Target: flagellar protein FliT from Paenibacillus, MDDNIEYLISKLEDAASQMIGRLQMVSYEELVSYVDERQDIINQLEMKLNVNPPDDRQRARISAIIDSDSAVRRKIELFKNEAADWLQQKERKKVQRNAYESVYQQPDSILLDQKK

Starting binder: MSEEEKRRELERLLREFQEIARELVEEGDDPSAIIEALKGGDVLLREIDVPDDVLIARAEKQIAELRRALEEARRRRR

In silico complex, binder last:
Amino acid sequence: MDDNIEYLISKLEDAASQMIGRLQMVSYEELVSYVDERQDIINQLEMKLNVNPPDDRQRARISAIIDSDSAVRRKIELFKNEAADWLQQKERKKVQRNAYESVYQQPDSILLDQKK
Amino acid sequence: MSEEEKRRELERLLREFQEIARELVEEGDDPSAIIEALKGGDVLLREIDVPDDVLIARAEKQIAELRRALEEARRRRR
């Protein structure tokens, strides 16, 4: 398997391009998988860049990958905002309930992945 | 600071980090600076399990480090 800098940059580009092209349809779990894949590729790239510095074209490609992160981050923020809005509405219902009587049995299935 | 103000502040800082990281990659002579920009981006993409207060502090720290590296890179170009 070819592990040089060109291959790793292309792998990052391909992963980012696929994620960007599917952003409207991706699940939260698919976003987490992309972030994990990205991290793994960057860790491998670190080992190669410490030995062979990137040329100007490779630097431009890395810059473009960094630019693509904003769209991914915006999607992640939307998932976080949806979870936060649900919790805020739950707090409003709690305040109203205290005025009449406490009945507090609501399943909490909307939150993001709860481990680690 | 309200939760909405924290989110707006975080969004500003993340955009600022990204712009500095891009400039550092394009102007950097040192592979370590390029890796720092990429890894900082990776750290900041993992925001789902991290409270906004913590992310704001991380972003401020990363921005300060990248600005210093960028200023050093620009000084060396002369």

All structures and effects on binding described here were computed, and none was measured.

## Variant 1

Gln18Arg + Leu45Arg was predicted to weaken binding. In the starting binder, Gln18 on helix 1 hydrogen-bonded to target Arg73 and the backbone of Ile66 and Asp67, while Leu45 on helix 2 lay against target Val35, Arg38, Val72 and Arg73. The variant could not be placed reliably. Adding positive charge beside the target's arginines may have been unfavorable.

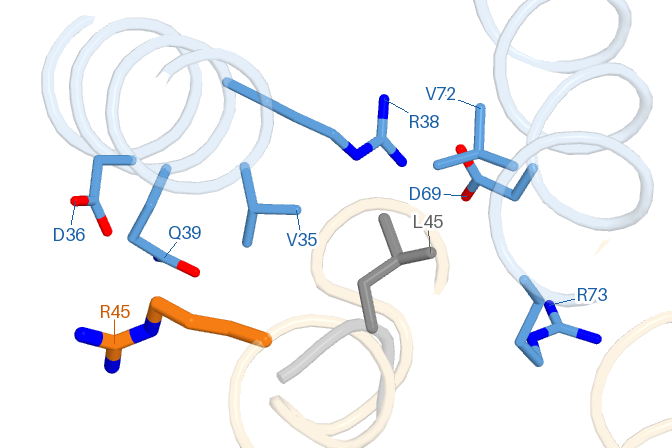
Leu45Arg near target Val35, Arg38, Val72 and Arg73, with the old side chain gray, the new one orange and target residues blue. Dashes in these pictures mark polar contacts in a single prediction; only those that persist from model to model count as bonds in the text.

## Variant 2

With Glu11Tyr + Gln18Lys + Val25Trp introduced, predicted affinity fell sharply. Along binder helix 1, Glu11 had only grazed the target, Gln18 had supplied hydrogen bonds, and Val25 had rested on target Arg59 and Ile62. No dependable complex emerged. Lysine cannot accept hydrogen bonds as glutamine does, and tryptophan may have been too large for the valine's site.

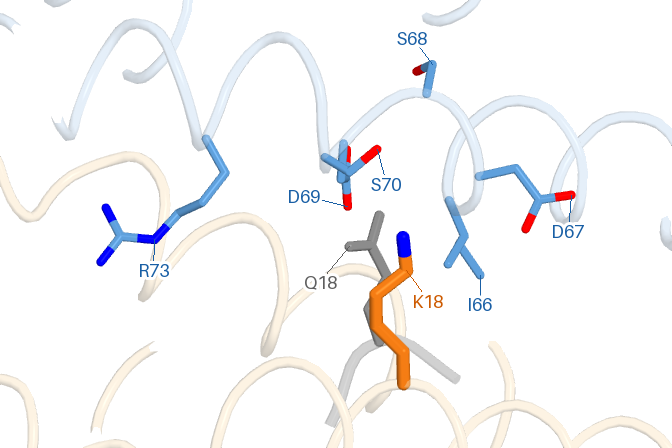
Gln18Lys near target Ile66, Asp67, Ser70 and Arg73.

## Variant 3

Against the parent, Ala21Gln + Leu38Lys + Lys39Arg gave a much poorer predicted binder. Ala21 on helix 1 had sat at the edge of target Ile66. On helix 2, Leu38 had nestled among target Ile42, Ile62 and Ile66, and Lys39 had paired with Glu46. The variant's placement was uncertain, but putting a charge among isoleucines seemed the likeliest cost.

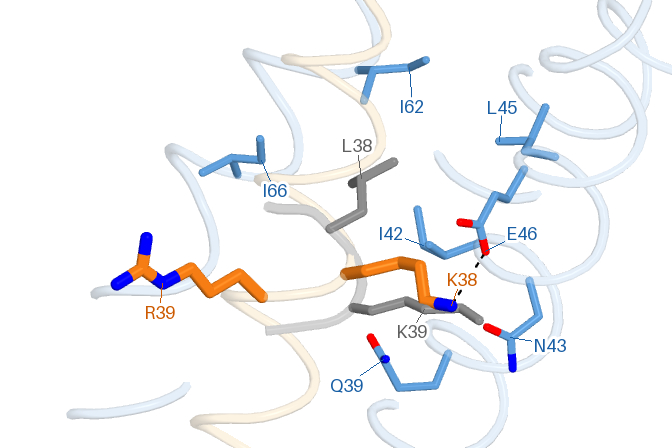
Leu38Lys + Lys39Arg near target Ile42, Glu46, Ile62 and Ile66.

## Variant 4

The computed effect of Ile35Met + Gly41Tyr + Leu45His was to weaken binding greatly, leaving no trustworthy pose. All were on helix 2, where Ile35 had contacted target Glu46 and Leu49, Gly41 had skimmed target Arg38, and Leu45 had covered target Val35 and Val72. A tyrosine in place of glycine could have crowded the interface, though the substitutions could not be separated.

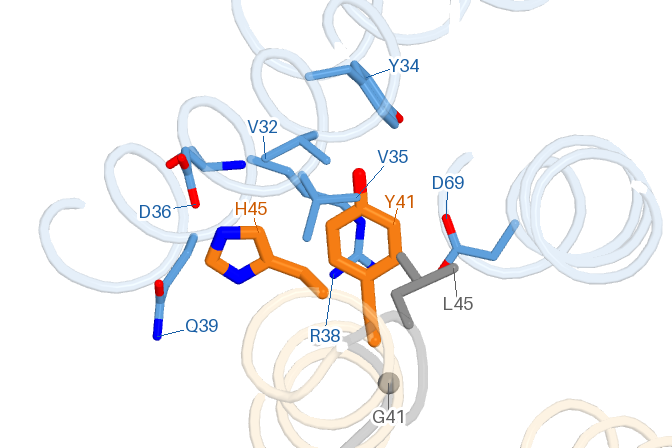
Leu45His + Gly41Tyr laid onto the parent's pose, near target Val35, Arg38 and Asp69.

## Variant 5

With Ile35Trp + Leu44Asp + Glu47Lys in place, modelled affinity dropped steeply, and the binder had no reliable position. The parent's Leu44, late in helix 2, had hardly reached target Arg73, and Glu47 in the following loop had touched target Ile76 and bonded to Lys80 through the backbone. Tryptophan's bulk at 35, or a lysine near the target's basic residues, might have been responsible.

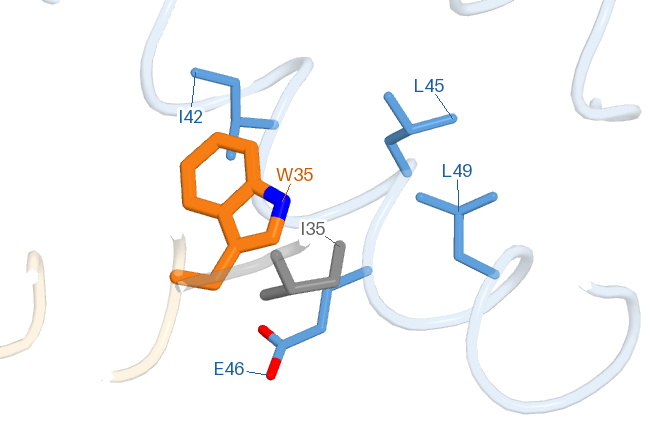
Ile35Trp laid onto the parent's pose, near target Ile42, Leu45, Glu46 and Leu49.

## Variant 6

Relative to the parent, Gln18Tyr + Ile35His + Asp42Glu was expected to bind less well. It put rings in place of Gln18 and Ile35 and lengthened Asp42 on helix 2, which had formed a salt bridge with target Arg38. The rings may have fitted poorly, but without a credible pose this remained conjecture.

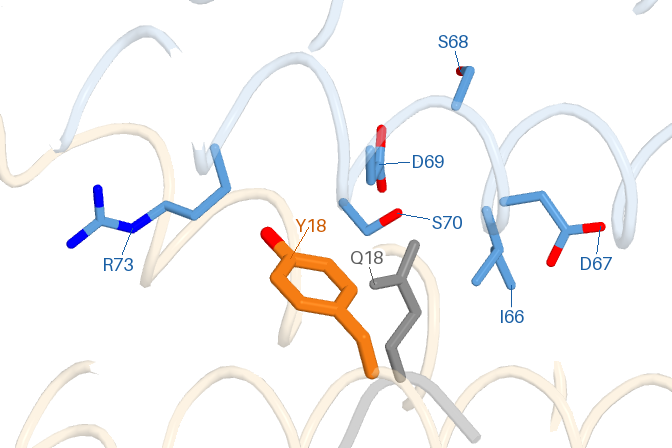
Gln18Tyr near target Ile66, Asp67, Ser70 and Arg73.

## Variant 7

Gly28Ser + Asp42Asn + Lys61Glu was predicted to strengthen binding, and the variant became the parent. Asn42 gave up the salt bridge but hydrogen-bonded to target Arg38, Gln39 and the backbone of Val35, and also reached Ile42. An amide both donates and accepts hydrogen bonds, which plausibly suited this site. Ser28, in the loop after helix 1, gained a backbone hydrogen bond to target Arg59, which glycine had only brushed. Position 61 on helix 3 stayed clear of the target. No single substitution could be credited.

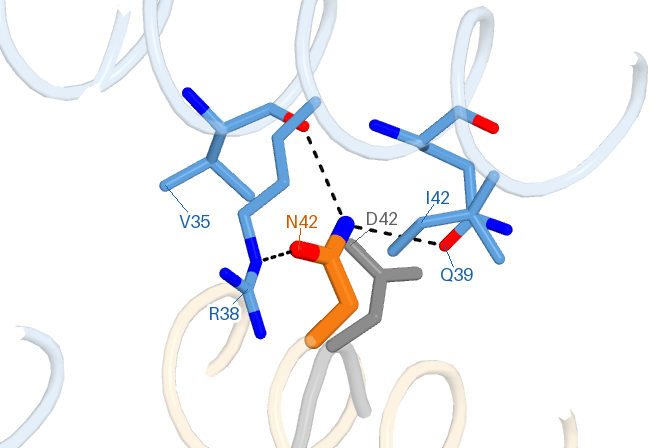
Asp42Asn near target Val35, Arg38, Gln39 and Ile42.

## Variant 8

With Glu11Arg + Leu38Trp + Asp52His introduced, computed affinity fell far below the parent's. Arg11 turned a repulsion with target Glu77 into a salt bridge but approached the like-charged Arg74. His52 on helix 3 lost the aspartate's salt bridge to target Lys80. Trp38 reached further than leucine, to target Leu12, Leu45 and Ile65, while binder Ile34 came away from target Pro54 and Ile62. The large ring may have pried its neighbors off the surface.

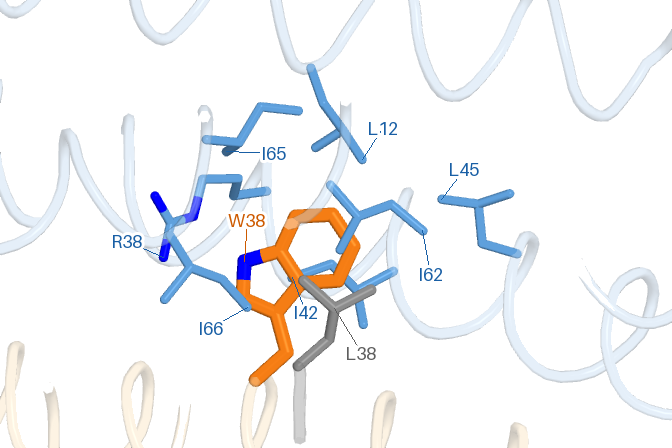
Leu38Trp near target Leu12, Ile42, Leu45, Ile62, Ile65 and Ile66.

## Variant 9

Compared with the parent, Glu26Arg + Lys39Arg made a better predicted binder, and both substitutions were carried forward. Arg39 kept the salt bridge to target Glu46 and exchanged a contact with Ile42 for a hydrogen bond to Asn43, as a broad guanidinium group can. Arg26 on helix 1 only grazed target Arg59, where Glu26 had made a backbone hydrogen bond. The contacts pointed toward Arg39, although it was not tested alone.

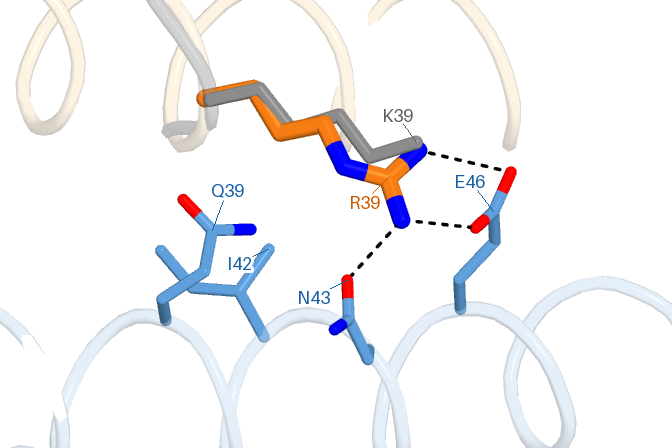
Lys39Arg near target Ile42, Asn43 and Glu46.

## Variant 10

Ile48Met + Val50Leu left predicted binding about as it was, so the parent stayed. In the loop after helix 2, Ile48 had touched target Tyr28, Leu31, Val32 and Ile76. Met48 kept Ile76, moved toward Arg73 and made a backbone hydrogen bond to Lys80, while position 50 lost its own. The loop apparently traded contacts without net gain.

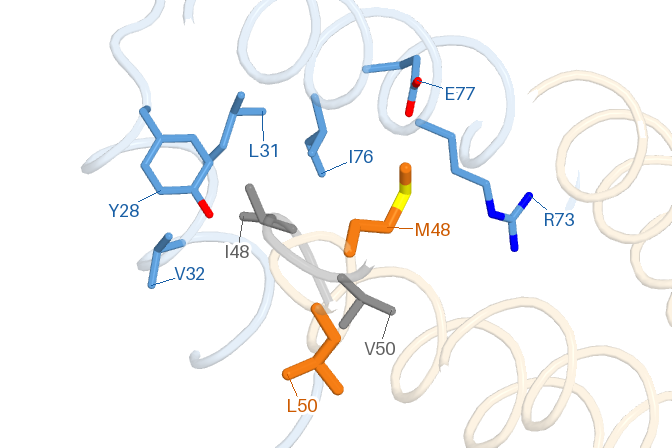
Ile48Met + Val50Leu near target Tyr28, Leu31, Val32, Arg73 and Ile76.

## Variant 11

With Ala21Gly + Ser28Leu + Leu44Ala introduced, expected affinity fell heavily. In the parent, Ala21 had rested on target Ile66, and Ser28 and Leu44 had made backbone hydrogen bonds to target Arg59 and Arg73, respectively. The variant found no convincing pose. Glycine removes a methyl contact and can loosen a helix, and the other substitutions may have altered the local fold.

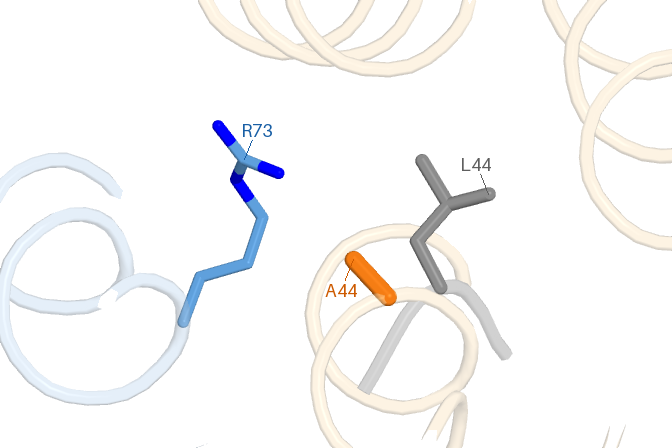
Leu44Ala near target Arg73.

## Variant 12

Against the parent, Gln18Arg + Ile35Val gave an essentially unchanged predicted binder and was not kept. Arg18 lay against target Ile66 and Ser70 instead of hydrogen-bonding to them. The shorter Val35 retained target Glu46 but lost Leu45 and Leu49. Arginine at 18 was thus tolerated here, hinting that Leu45Arg had been the greater problem in variant 1, though the parent differed.

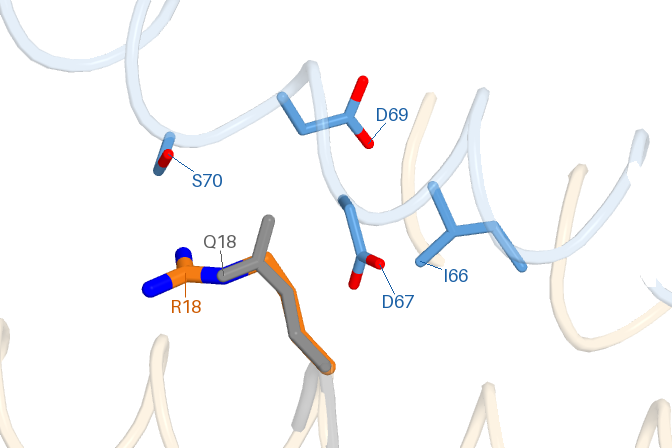
Gln18Arg near target Ile66, Asp67 and Ser70.

## Variant 13

The modelled effect of Leu14Asn + Arg22Lys + Leu66Val was to strengthen binding, making this the new parent. On helix 1, Asn14 kept leucine's contact with target Arg73 and added a hydrogen bond. Lys22 preserved the salt bridge to target Asp67 while settling against Ser63 and Ile66. Position 66 on binder helix 3 had no lasting target contact. A closer fit along helix 1 was a reasonable explanation, despite backbone hydrogen bonds lost at binder Leu44 and Val50.

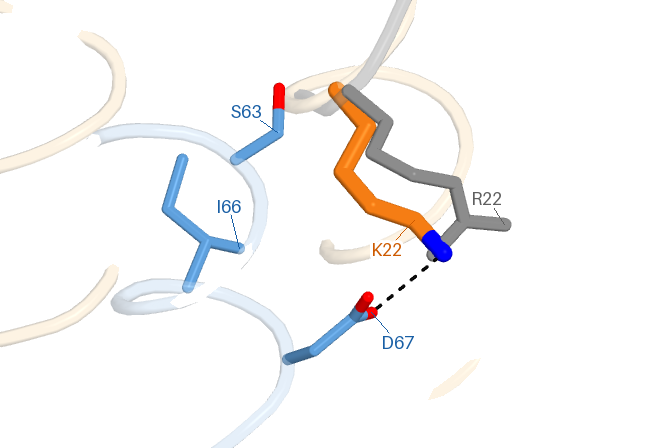
Arg22Lys near target Ser63, Ile66 and Asp67.

## Variant 14

With Asp49Ala + Asp52Asn introduced, predicted affinity fell sharply. Asp49, in the loop before helix 3, had hydrogen-bonded to target Tyr28, which alanine could not do with its methyl side chain. Asn52 reduced the salt bridge with target Lys80 to a hydrogen bond. Removing both carboxylates may have loosened this end of the interface.

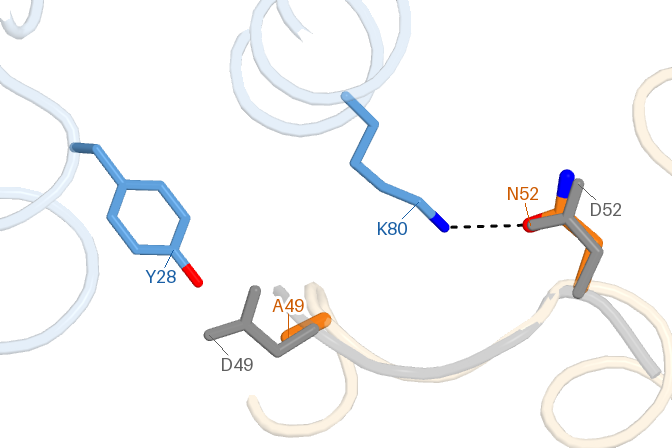
Asp49Ala + Asp52Asn near target Tyr28 and Lys80.

## Variant 15

Next to the parent, Ile35Leu + Arg39Lys was expected to be a poorer binder. Leu35 touched the same target residues as isoleucine: Leu45, Glu46 and Leu49. Lys39 kept the salt bridge to target Glu46 but lost the hydrogen bond to Asn43. This mirrored variant 9 and supported arginine over lysine, although leucine's different shape could also have mattered.

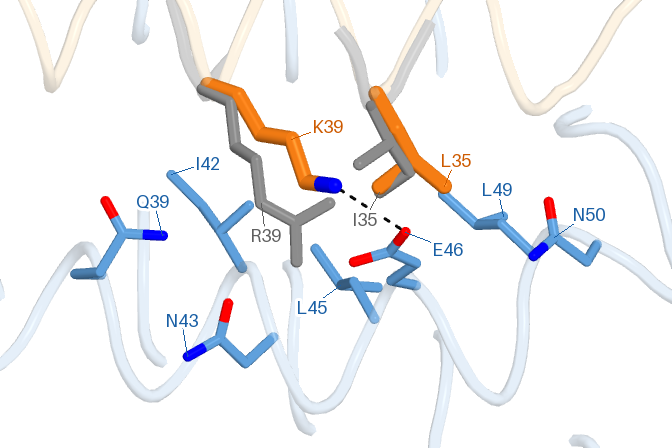
Ile35Leu + Arg39Lys near target Asn43, Leu45, Glu46 and Leu49.

## Variant 16

Gln18Asn + Lys22Arg was computed to weaken binding greatly. Asn18, a methylene shorter than glutamine, lost the hydrogen bonds to target Ser70 and the Ile66 backbone. Arg22 still paired with target Asp67 but no longer lay against Ser63 or Ile66. Helix 1 seemed to have lost its close fit, which new contacts from binder Leu38 and Leu45 did not offset.

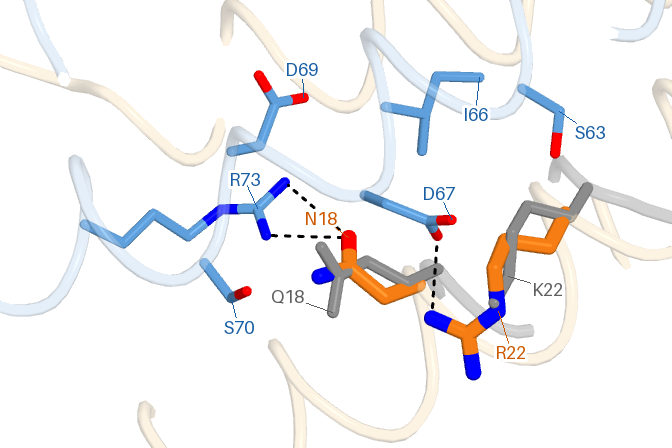
Gln18Asn + Lys22Arg near target Ser63, Ile66, Asp67 and Ser70.

## Variant 17

With Asp29Lys + Val43Asp + Asp52Asn introduced, predicted affinity held roughly steady, and the parent was retained. Lys29, in the first loop, lost the salt bridge to target Arg59, and position 43 on helix 2 remained off the interface. Asn52 again only hydrogen-bonded to target Lys80. Neither salt bridge appeared essential, which shifted suspicion for variant 14 toward Asp49Ala or the combined loss.

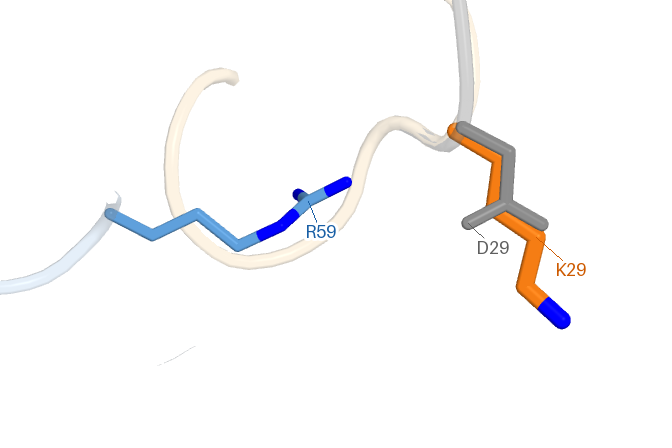
Asp29Lys near target Arg59.

## Variant 18

Against the parent, Val25Ala + Asp52Asn yielded a similar predicted binder and was set aside. Ala25 left target Arg59 and Ile62 for Ser63, and Asn52 scarcely reached target Lys80. Binder Lys22 and Arg26 made new contacts with target Ser63, while Gln18 exchanged its hydrogen bond to Ser70 for one to the Asp67 backbone. These adjustments may have compensated for the smaller side chain.

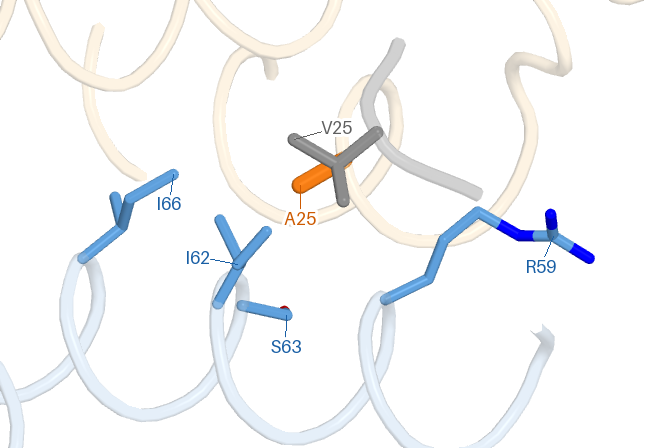
Val25Ala near target Arg59, Ile62, Ser63 and Ile66.

## Variant 19

Arg39Gln + Leu45Asn + Leu55Phe made little difference to modelled binding, and the parent stood. Gln39 lost the bonds to target Asn43 and Glu46 and lay on Ile42. Asn45 left the patch around target Val35 and Val72, while position 55 on helix 3 still only skimmed target Lys80. The binder shifted, bringing its Ile35 onto target Ile42 and its Leu38 onto Ile65. That repositioning may have offset the losses, but the contacts did not fully explain the result.

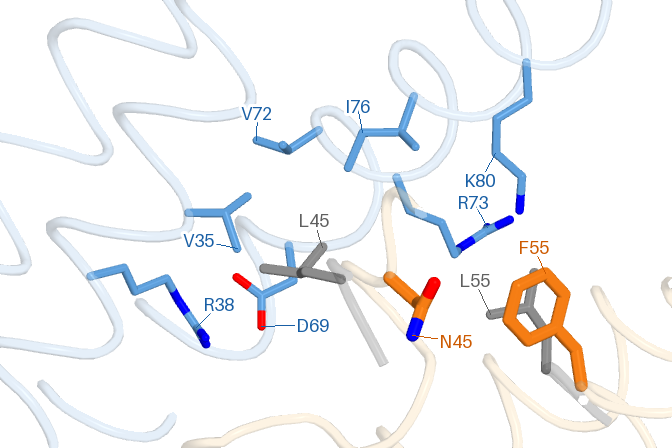
Leu45Asn + Leu55Phe near target Val35, Val72, Ile76 and Lys80.

## The final design and what FliT favors

The best design was variant 13, with a confidently modelled interface and far stronger predicted binding than the start. It carried Leu14Asn + Arg22Lys + Glu26Arg + Gly28Ser + Lys39Arg + Asp42Asn + Lys61Glu + Leu66Val.

Final binder: MSEEEKRRELERLNREFQEIAKELVRESDDPSAIIEALRGGNVLLREIDVPDDVLIARAEEQIAEVRRALEEARRRRR

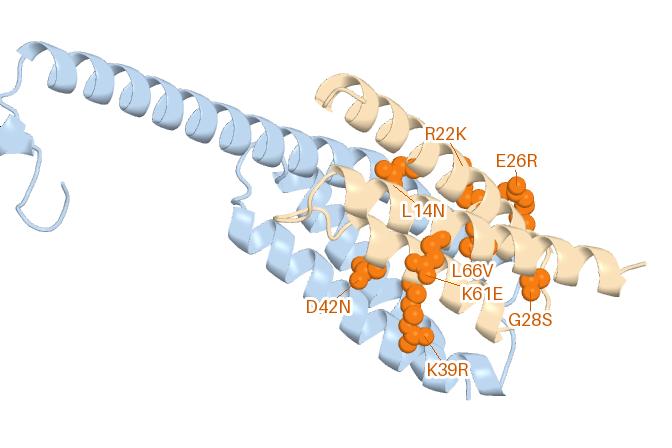
The final complex, with the target pale blue, the binder pale orange and side chains that differ from the start as orange spheres.

The predictions favored a center of moderately sized aliphatic side chains: binder Leu38 against target Ile42 and Ile62, Ile35 against target Leu45 and Leu49, and Ala21, Val25, Pro31 and Ile34 alongside. Binder Leu45 covered target Val35 and Val72, though asparagine was tolerated there with a shifted pose. Smaller residues were also tolerated at 25 and 35.

Around that center, they favored polar side chains of suitable reach. Binder Asn14 met target Arg73, Gln18 met Ser70 and the Ile66 backbone, and Lys22 met Asp67. Binder Arg39 spanned target Asn43 and Glu46, Asn42 bonded to Arg38 and Gln39, and Asp49 bonded to Tyr28. The salt bridges from binder Asp29 and Asp52 appeared dispensable.

The predictions argued against tryptophan at binder positions 25, 35 or 38, lysine at 38, arginine or histidine at 45, asparagine at 18, and removing the carboxylates at 49 and 52 together. Because every variant combined substitutions, each of these preferences remained an inference.